This site on the bacterial plasmid stabilization protein posed a mixed chemical problem. Aliphatic and aromatic side chains from helices, a strand and the N-terminus lay among charged ones, so a nanobody had to cover greasy surface while accommodating polar neighbors. Every structure and binding effect described here came from a computer prediction, not a measurement.

Target sequence: MLYKIVLTRVAEKEYGYLFKHNRPIFERVKKALHSIALDPYQGKPLKLKLKGKWSYRVGMYRIIYSIDNNILTVFILDIGHRREVYR

Starting nanobody: QVQLQESGGGLVQAGGSLRLSCAASGTDLSLNINGWYRQAPGKERELVASIASNGRTNYADSVKGRFTISRDNAKNTVYLQMNSLKPEDTAVYYCAVLEFSDGPRFRQKFYWGQGTQVTVSS

Structure prediction before any mutation:
């Protein structure tokens, strides 16, 4: 299945930030989005407050997303560094 | 402007082989996801095979082991080698490209070829 990718406002801001300030990571995130579009279930399912969401690792970054099989769409909820560790 | 030109379809007996080609212009296939879809009469269009920018491939279960997707970057062309064809493989086959933008805003766009008919007789 090839899924449509939709970024939330939060995720789009991080995407743009990486494009402007960290092109090596931006390119890896773009490739990860390709992999997610082809098979979103290769990521890690999340638990607790994030139950029903998924994580895909890109170095020190994670792509957090949800899958809607009814419309073959993946919603990219966040692209982030491990903020809890750094705050 | 992105253009996708399919070729290689036709009539073949069950057990036979065909090789589909899709020549692209206006986009670099090596930087995007390339795929082959098919649509049989009265059915929804389905993904048959895909190849990512890093070369990773994926196949529908119904064609795994019989079909092979490949890409020639120098010719900007994607292929579908179809072996051990069955009557249920009869469909219009479409080349598709999923392009992600190289920019600060995420955009994705599908481009489609016109399709090529594959008919497998029993």
């Amino acid at each position: 299945m090839l899924y449509k990718i939709v970024l939330t406002r939060v995720a789009e801001k991080e995407y743009g930030y990486l494009f402007k300030h960290n092109r090596p990571i931006f390119e890896r995130v773009k490739k990860a989005l390709h992999s997610i579009a082809l098979d979103p279930y290769q990521g890690k399912p999340l638990k607790l407050k994030l139950k029903g969401k998924w994580s895909y690792r890109v170095g020190m970054y994670r792509i957090i997303y949800s899958i809607d099989n009814n419309i073959l769409t993946v919603f990219i909820l966040d692209i982030g560094h491990r903020r809890e560790v750094y705050r | 402007q992105v253009q996708l030109q399919e070729s290689g379809g036709g009539l073949v007996q069950a057990g036979g082989s065909l090789r589909l080609s899709c020549a692209a212009s206006g986009t670099d296939l090596s930087l995007n996801i390339n795929g082959w879809y098919r649509q049989a009469p009265g059915k929804e269009r389905e993904l048959v095979a895909s190849i990512a920018s890093n070369g990773r491939t994926n196949y529908a279960d119904s064609v795994k082991g019989r079909f092979t997707i490949s890409r020639d970057n120098a010719k900007n062309t994607v292929y579908l080698q179809m072996n051990s064809l069955k009557p249920e493989d009869t469909a219009v086959y479409y080349c598709a490209v999923l392009e992600f933008s190289d920019g600060p805003r995420f955009r994705q766009k599908f481009y489609w070829g016109q399709g090529t008919q594959v008919t497998v007789s029993s």

Numbering runs sequentially along each chain, without an antibody scheme. All replacements were in the nanobody, each variant being built on and compared with the best design so far.

## Variant 1: S50N, D102S

S50N with D102S left predicted affinity about unchanged. In CDR2, N50 rested against target L38, which serine had only grazed. In CDR3, S102 gave up a salt bridge to target R23 but also removed a negative charge near target E27, so gains and losses may have cancelled. The starting design was retained.

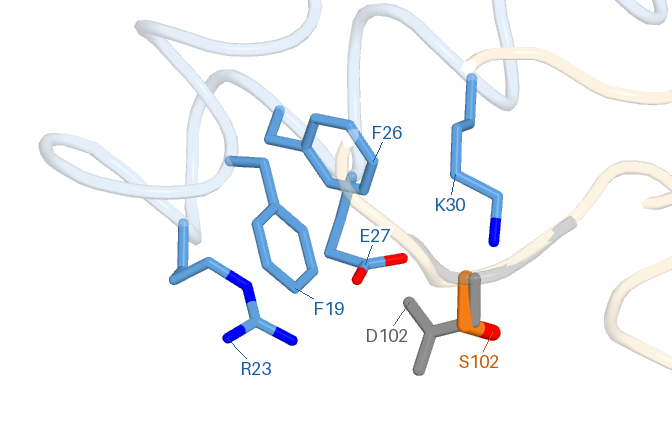
D102S near target R23 and E27, with the old side chain gray, the new one orange and target residues blue. Throughout, dashed lines are the polar contacts of just the one model drawn; the text follows the consensus of the predictions, so the two can differ.

## Variant 2: S53H, F100I

The calculation was essentially indifferent to S53H plus F100I. CDR2 position 53 traded its hydrogen bond to target H34 for contact with target K31. In CDR3, I100 preserved contact with target L33 and H34, reached K30 and hydrogen-bonded to H34 through its backbone, possibly compensating. Neither replacement was kept.

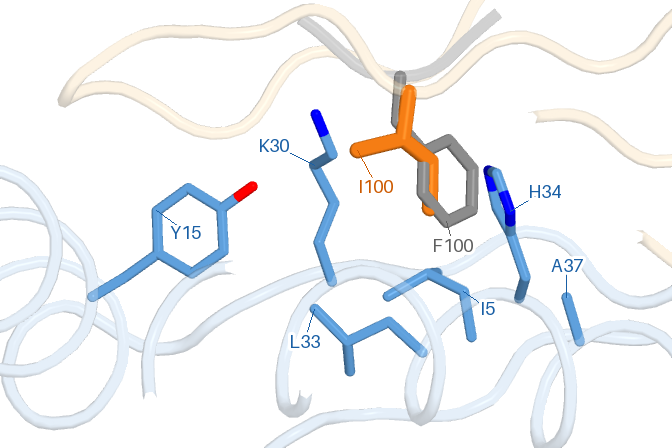
F100I beside target K30, L33 and H34.

## Variant 3: G103D, F106P

G103D and F106P, both in CDR3, were disfavored by the calculation. No reliable pose emerged, so the new contacts were unknown. F106 had covered target I5, L7, Y15 and L33, while G103 lay near target aromatics. Removing that ring and adding charge nearby plausibly suited this hydrophobic surface poorly.

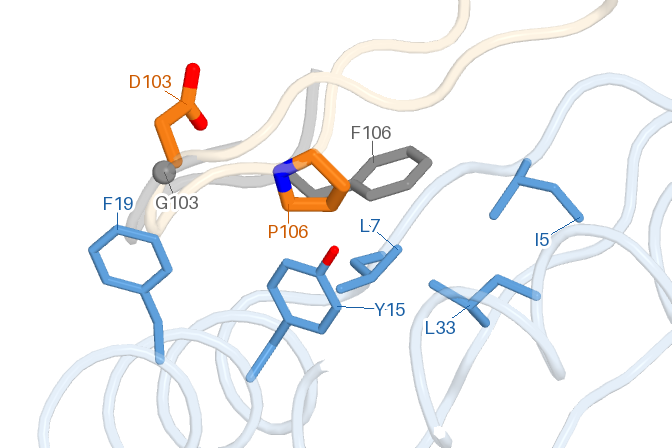
F106P and G103D with target I5, L7, Y15 and F19.

## Variant 4: F100W, G103P, F110W

Together, F100W, G103P and F110W were predicted to boost binding greatly. W100 added target I5 to the L33 and H34 contacts. Where glycine had offered little, P103 nestled against target Y15, G16, F19 and F26, perhaps also stiffening CDR3. W110 stayed on target L2, now joined by nanobody I33 and L47. Broader nonpolar coverage probably explained the gain, and this became the best design so far.

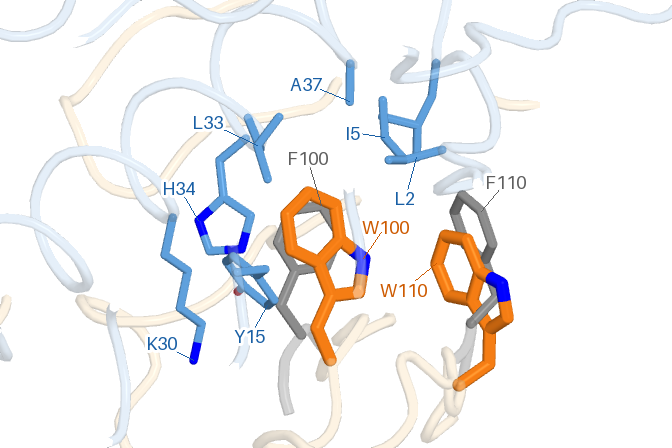
F100W and F110W with target L2, I5, L33 and H34.

## Variant 5: R56Y, R105S

Predicted affinity increased with R56Y and R105S. In CDR2, Y56 exchanged a salt bridge to target D39 for a hydrogen bond while still contacting target L38, D39 and Q42. Its ring may have suited the leucine better. CDR3 position 105 only skimmed target E12 before and after. Both replacements were carried forward.

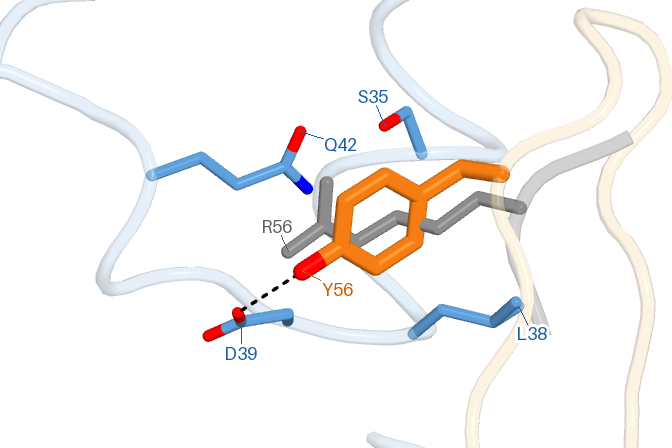
R56Y beside target L38, D39 and Q42.

## Variant 6: I33N, W110Y

I33N combined with W110Y was expected to hurt badly. In CDR1, isoleucine had spanned target L2, H34 and L38. Asparagine hydrogen-bonded to the H34 backbone but lost L2, although Y110 still touched that leucine. A polar amide between two leucines was the likely cost.

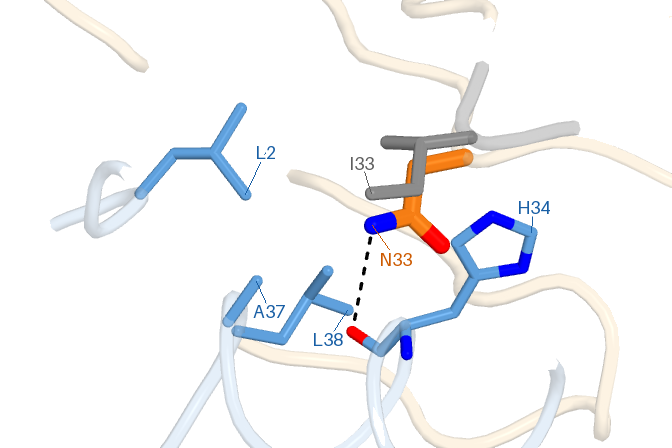
I33N among target L2, H34 and L38.

## Variant 7: I33N, F106L

With I33N and F106L, the nanobody was expected to be a much weaker binder. N33 again lost target L2, while L106 held target I5 and L7 but fell short of Y15. The recurrence cast suspicion on N33 without clearing the smaller side chain at 106.

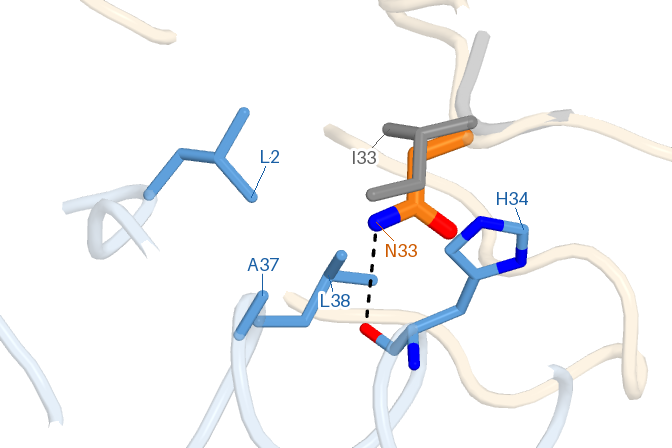
I33N near target L2, H34, A37 and L38.

## Variant 8: Y56T, D102S

Y56T plus D102S was predicted to diminish binding. Threonine merely brushed target S35 and L38, surrendering tyrosine's contacts with D39 and Q42. S102 stayed against target F19 but lost the salt bridge that aspartate made to K30 in this background. Either loss could have mattered.

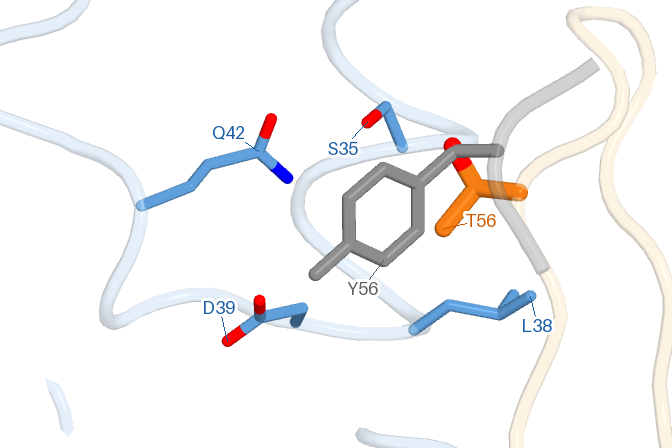
Y56T with target S35, L38, D39 and Q42.

## Variant 9: I33N, F106L, W110Y

The calculation strongly disfavored I33N, F106L and W110Y together. As before, N33 let go of target L2, L106 lost target Y15, and Y110 remained on L2. The asparagine's hydrogen bond apparently could not repay the lost nonpolar contact.

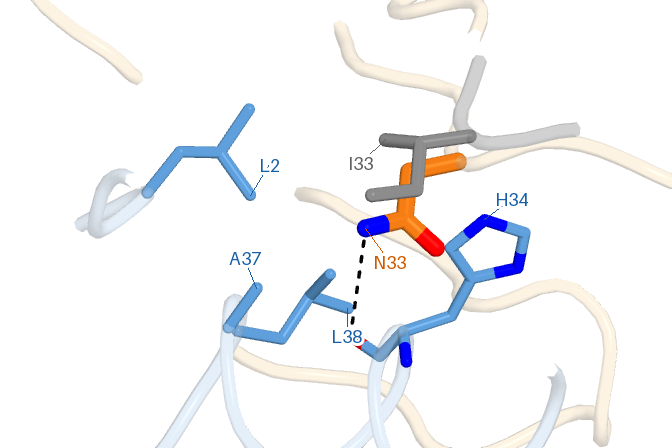
I33N facing target L2, H34 and L38.

## Variant 10: S53F, N54S, T57S

Predicted affinity decreased sharply with the CDR2 replacements S53F, N54S and T57S. F53 and S54 both met target K31, and position 57 stayed peripheral. Serine's hydrogen bond to target H34 disappeared, but variant 2 had tolerated that loss, so the ring's bulk or the accompanying replacements may have contributed.

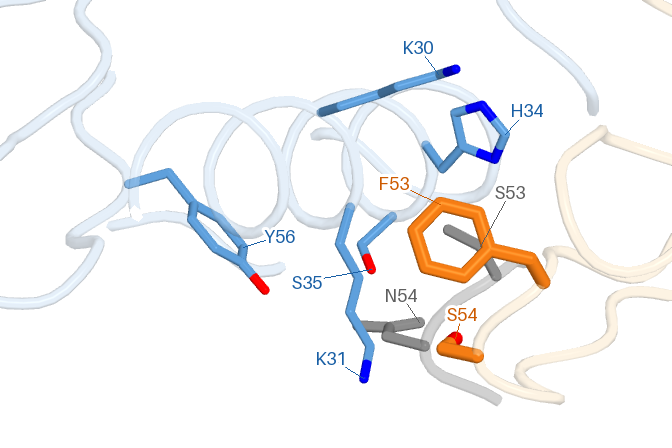
S53F and N54S near target K31, H34 and S35.

## Variant 11: N54G, N58A

N54G and N58A, also in CDR2, were expected to help. Position 54 remained marginal, near target K31. A58 kept contact with target L38 while dropping a hydrogen bond to its backbone. The contacts did not explain the gain, though glycine may have eased the loop's turn. This became the best design so far.

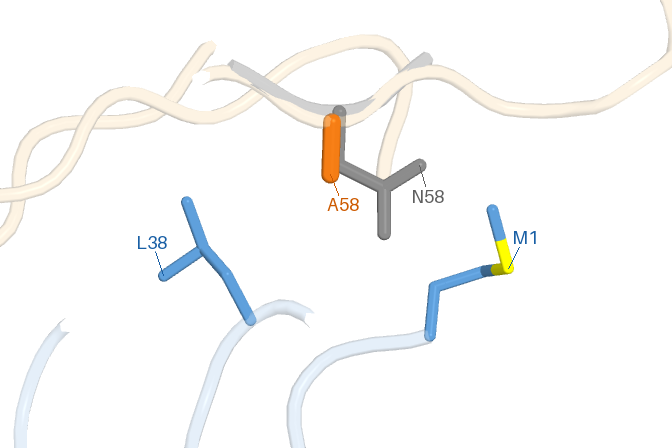
N58A beside target M1 and L38.

## Variant 12: L31H, N32G, I33V

Changing CDR1 with L31H, N32G and I33V was predicted to diminish binding severely. Positions 31 and 32 hardly engaged the target in either form. V33 retained target H34 and L38 but missed L2, suggesting that reach mattered as well as hydrophobicity, though the loop's shape might also have suffered.

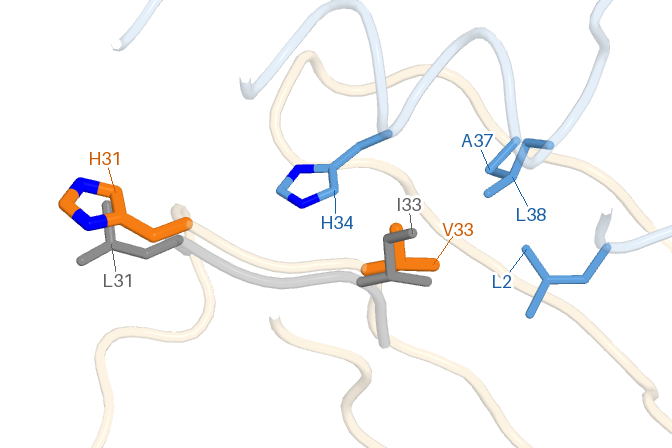
I33V and L31H with target L2, H34 and L38.

## Variant 13: L31I, P103L, F106E

L31I, P103L and F106E were expected to make a far weaker binder. Position 31 stayed at the fringe. Of proline's partners, L103 kept only target F19, and E106 abandoned target I5, L7 and Y15. A carboxylate was presumably unwelcome on that greasy patch.

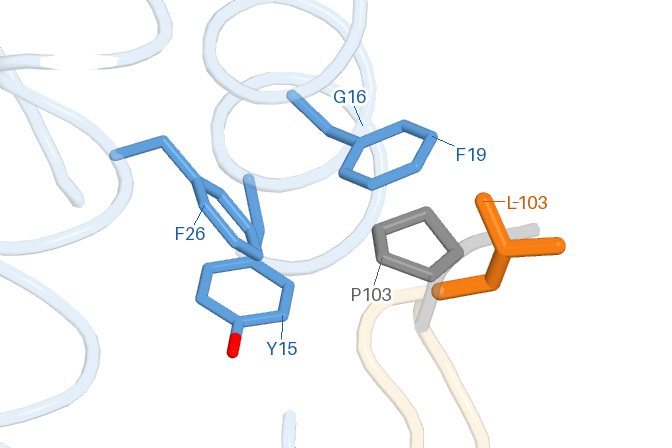
P103L beside target Y15, G16, F19 and F26.

## Variant 14: Y56M, F106K

Y56M with F106K was heavily disfavored by the calculation. Methionine touched target S35 and L38 but lost D39 and Q42. Like glutamate, lysine at 106 left the hydrophobic patch and only grazed target V6, suggesting that neither charge could substitute for the ring.

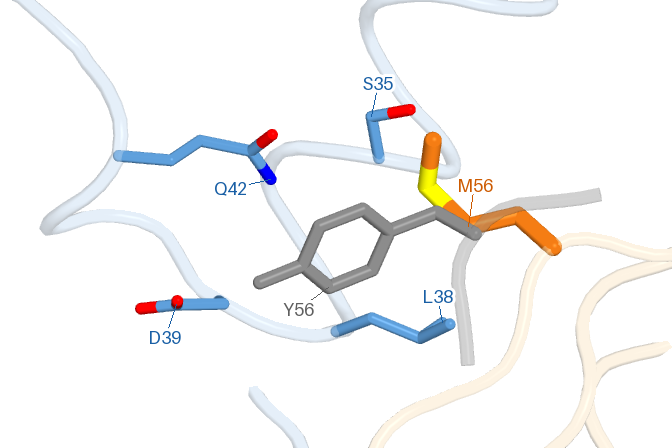
Y56M with target S35, L38, D39 and Q42.

## Variant 15: G54Y, A58M, W100V

G54Y, A58M and W100V were expected to hurt considerably. The complex could not be modelled with confidence. Valine was probably too short to span target I5, L33 and H34 as tryptophan had, but enlarging two small CDR2 residues could also have been responsible.

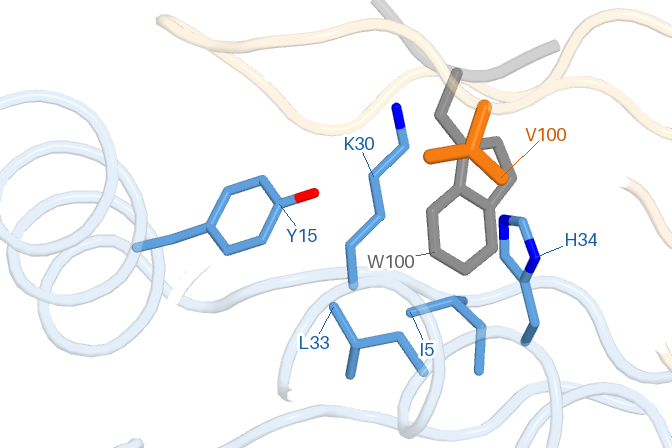
W100V near target I5, L33 and H34.

## Variant 16: W100F, P103G

Predicted affinity decreased on reverting with W100F and P103G. F100 still reached target I5, L33 and H34, whereas G103 made only glancing contact with target Y15, F19 and F26. Nanobody I33 also lost target L2. This supported the value of the W100 and P103 pair without separating their contributions.

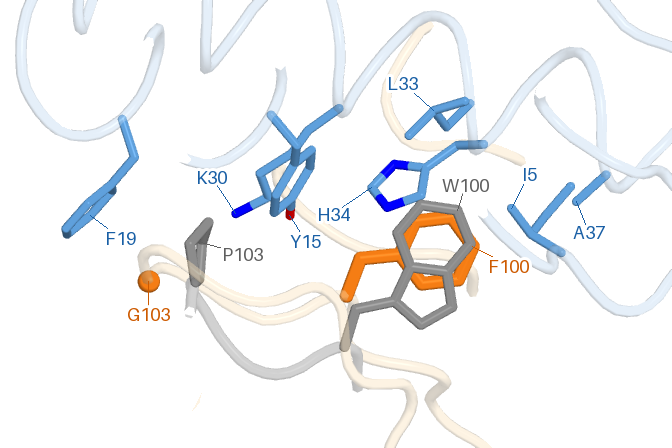
W100F and P103G with target I5, Y15, F19, L33 and H34.

## Variant 17: P104A, F106W

P104A and F106W were predicted to diminish binding markedly. Position 104 stayed at the edge, near target E12. W106 kept target L7 and Y15 and gained L33 but lost I5, while nanobody P103 slipped off target G16. The larger ring, or the missing proline, may have distorted CDR3.

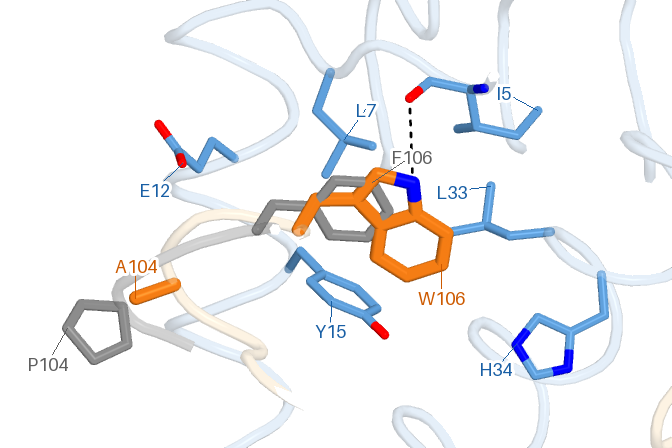
F106W and P104A with target I5, L7, E12, Y15 and L33.

## Variant 18: S53Y, W110M

The variant carrying S53Y and W110M was expected to bind much more weakly. Y53 hydrogen-bonded to target E27 and contacted K30, K31 and H34, but M110 lost tryptophan's hold on target L2 and found no stable partner. Uncovering L2 or crowding position 53 may have outweighed the additions.

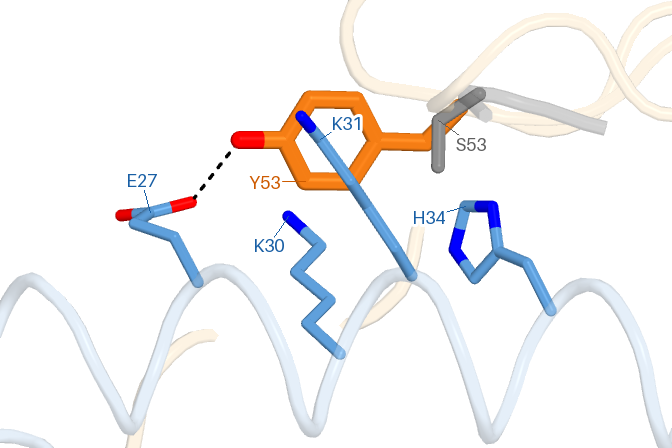
S53Y beside target E27, K30, K31 and H34.

## Variant 19: I33M, D102S

I33M plus D102S brought a steep decrease in predicted affinity. Like asparagine and valine, methionine kept target H34 and L38 but lost L2. S102 preserved the contact with target F19 and had been tolerated in variant 1, making position 33 the likelier cause.

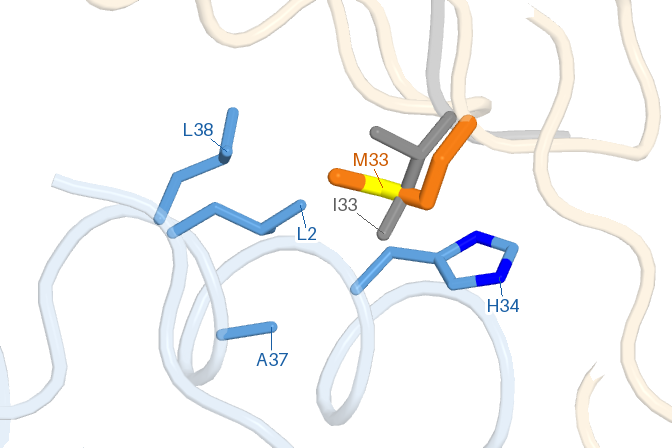
I33M among target L2, H34 and L38.

## What the predictions favored

Variant 11 was the best overall, with a confidently modelled interface and far stronger predicted binding than the start. It carried N54G, R56Y, N58A, F100W, G103P, R105S and F110W.

Final nanobody: QVQLQESGGGLVQAGGSLRLSCAASGTDLSLNINGWYRQAPGKERELVASIASGGYTAYADSVKGRFTISRDNAKNTVYLQMNSLKPEDTAVYYCAVLEWSDPPSFRQKWYWGQGTQVTVSS

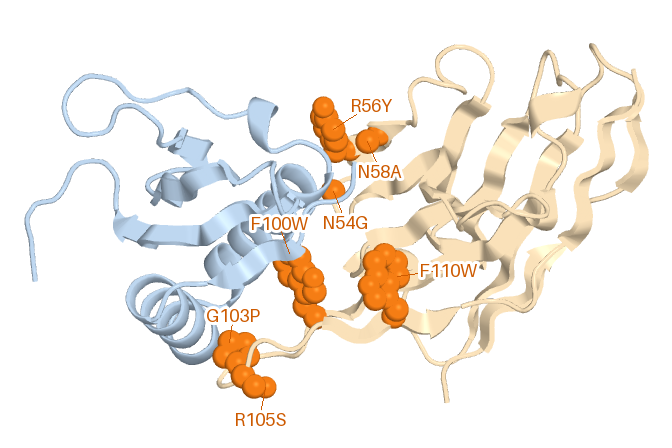
The final complex, with the target pale blue, the nanobody pale orange and side chains differing from the start as orange spheres.

The predictions favored closely fitted nonpolar coverage, although replacements always came in groups, leaving individual roles inferred. In CDR3, that meant a large side chain at 100, preferably tryptophan, over target I5, L33 and H34; proline at 103 against target Y15, G16, F19 and F26; and phenylalanine at 106 across target I5, L7 and Y15. Target L2 was best covered by tryptophan at 110 and isoleucine at 33, which also reached target H34 and L38. In CDR2, the calculation preferred tyrosine at 56, contacting target L38 and hydrogen-bonding to D39, with small residues at 53, 54 and 58.

The changes to avoid were charge or a different shape at 106, substitutes for isoleucine at 33, phenylalanine or tyrosine at 53, and giving up nonpolar contact for an extra hydrogen bond.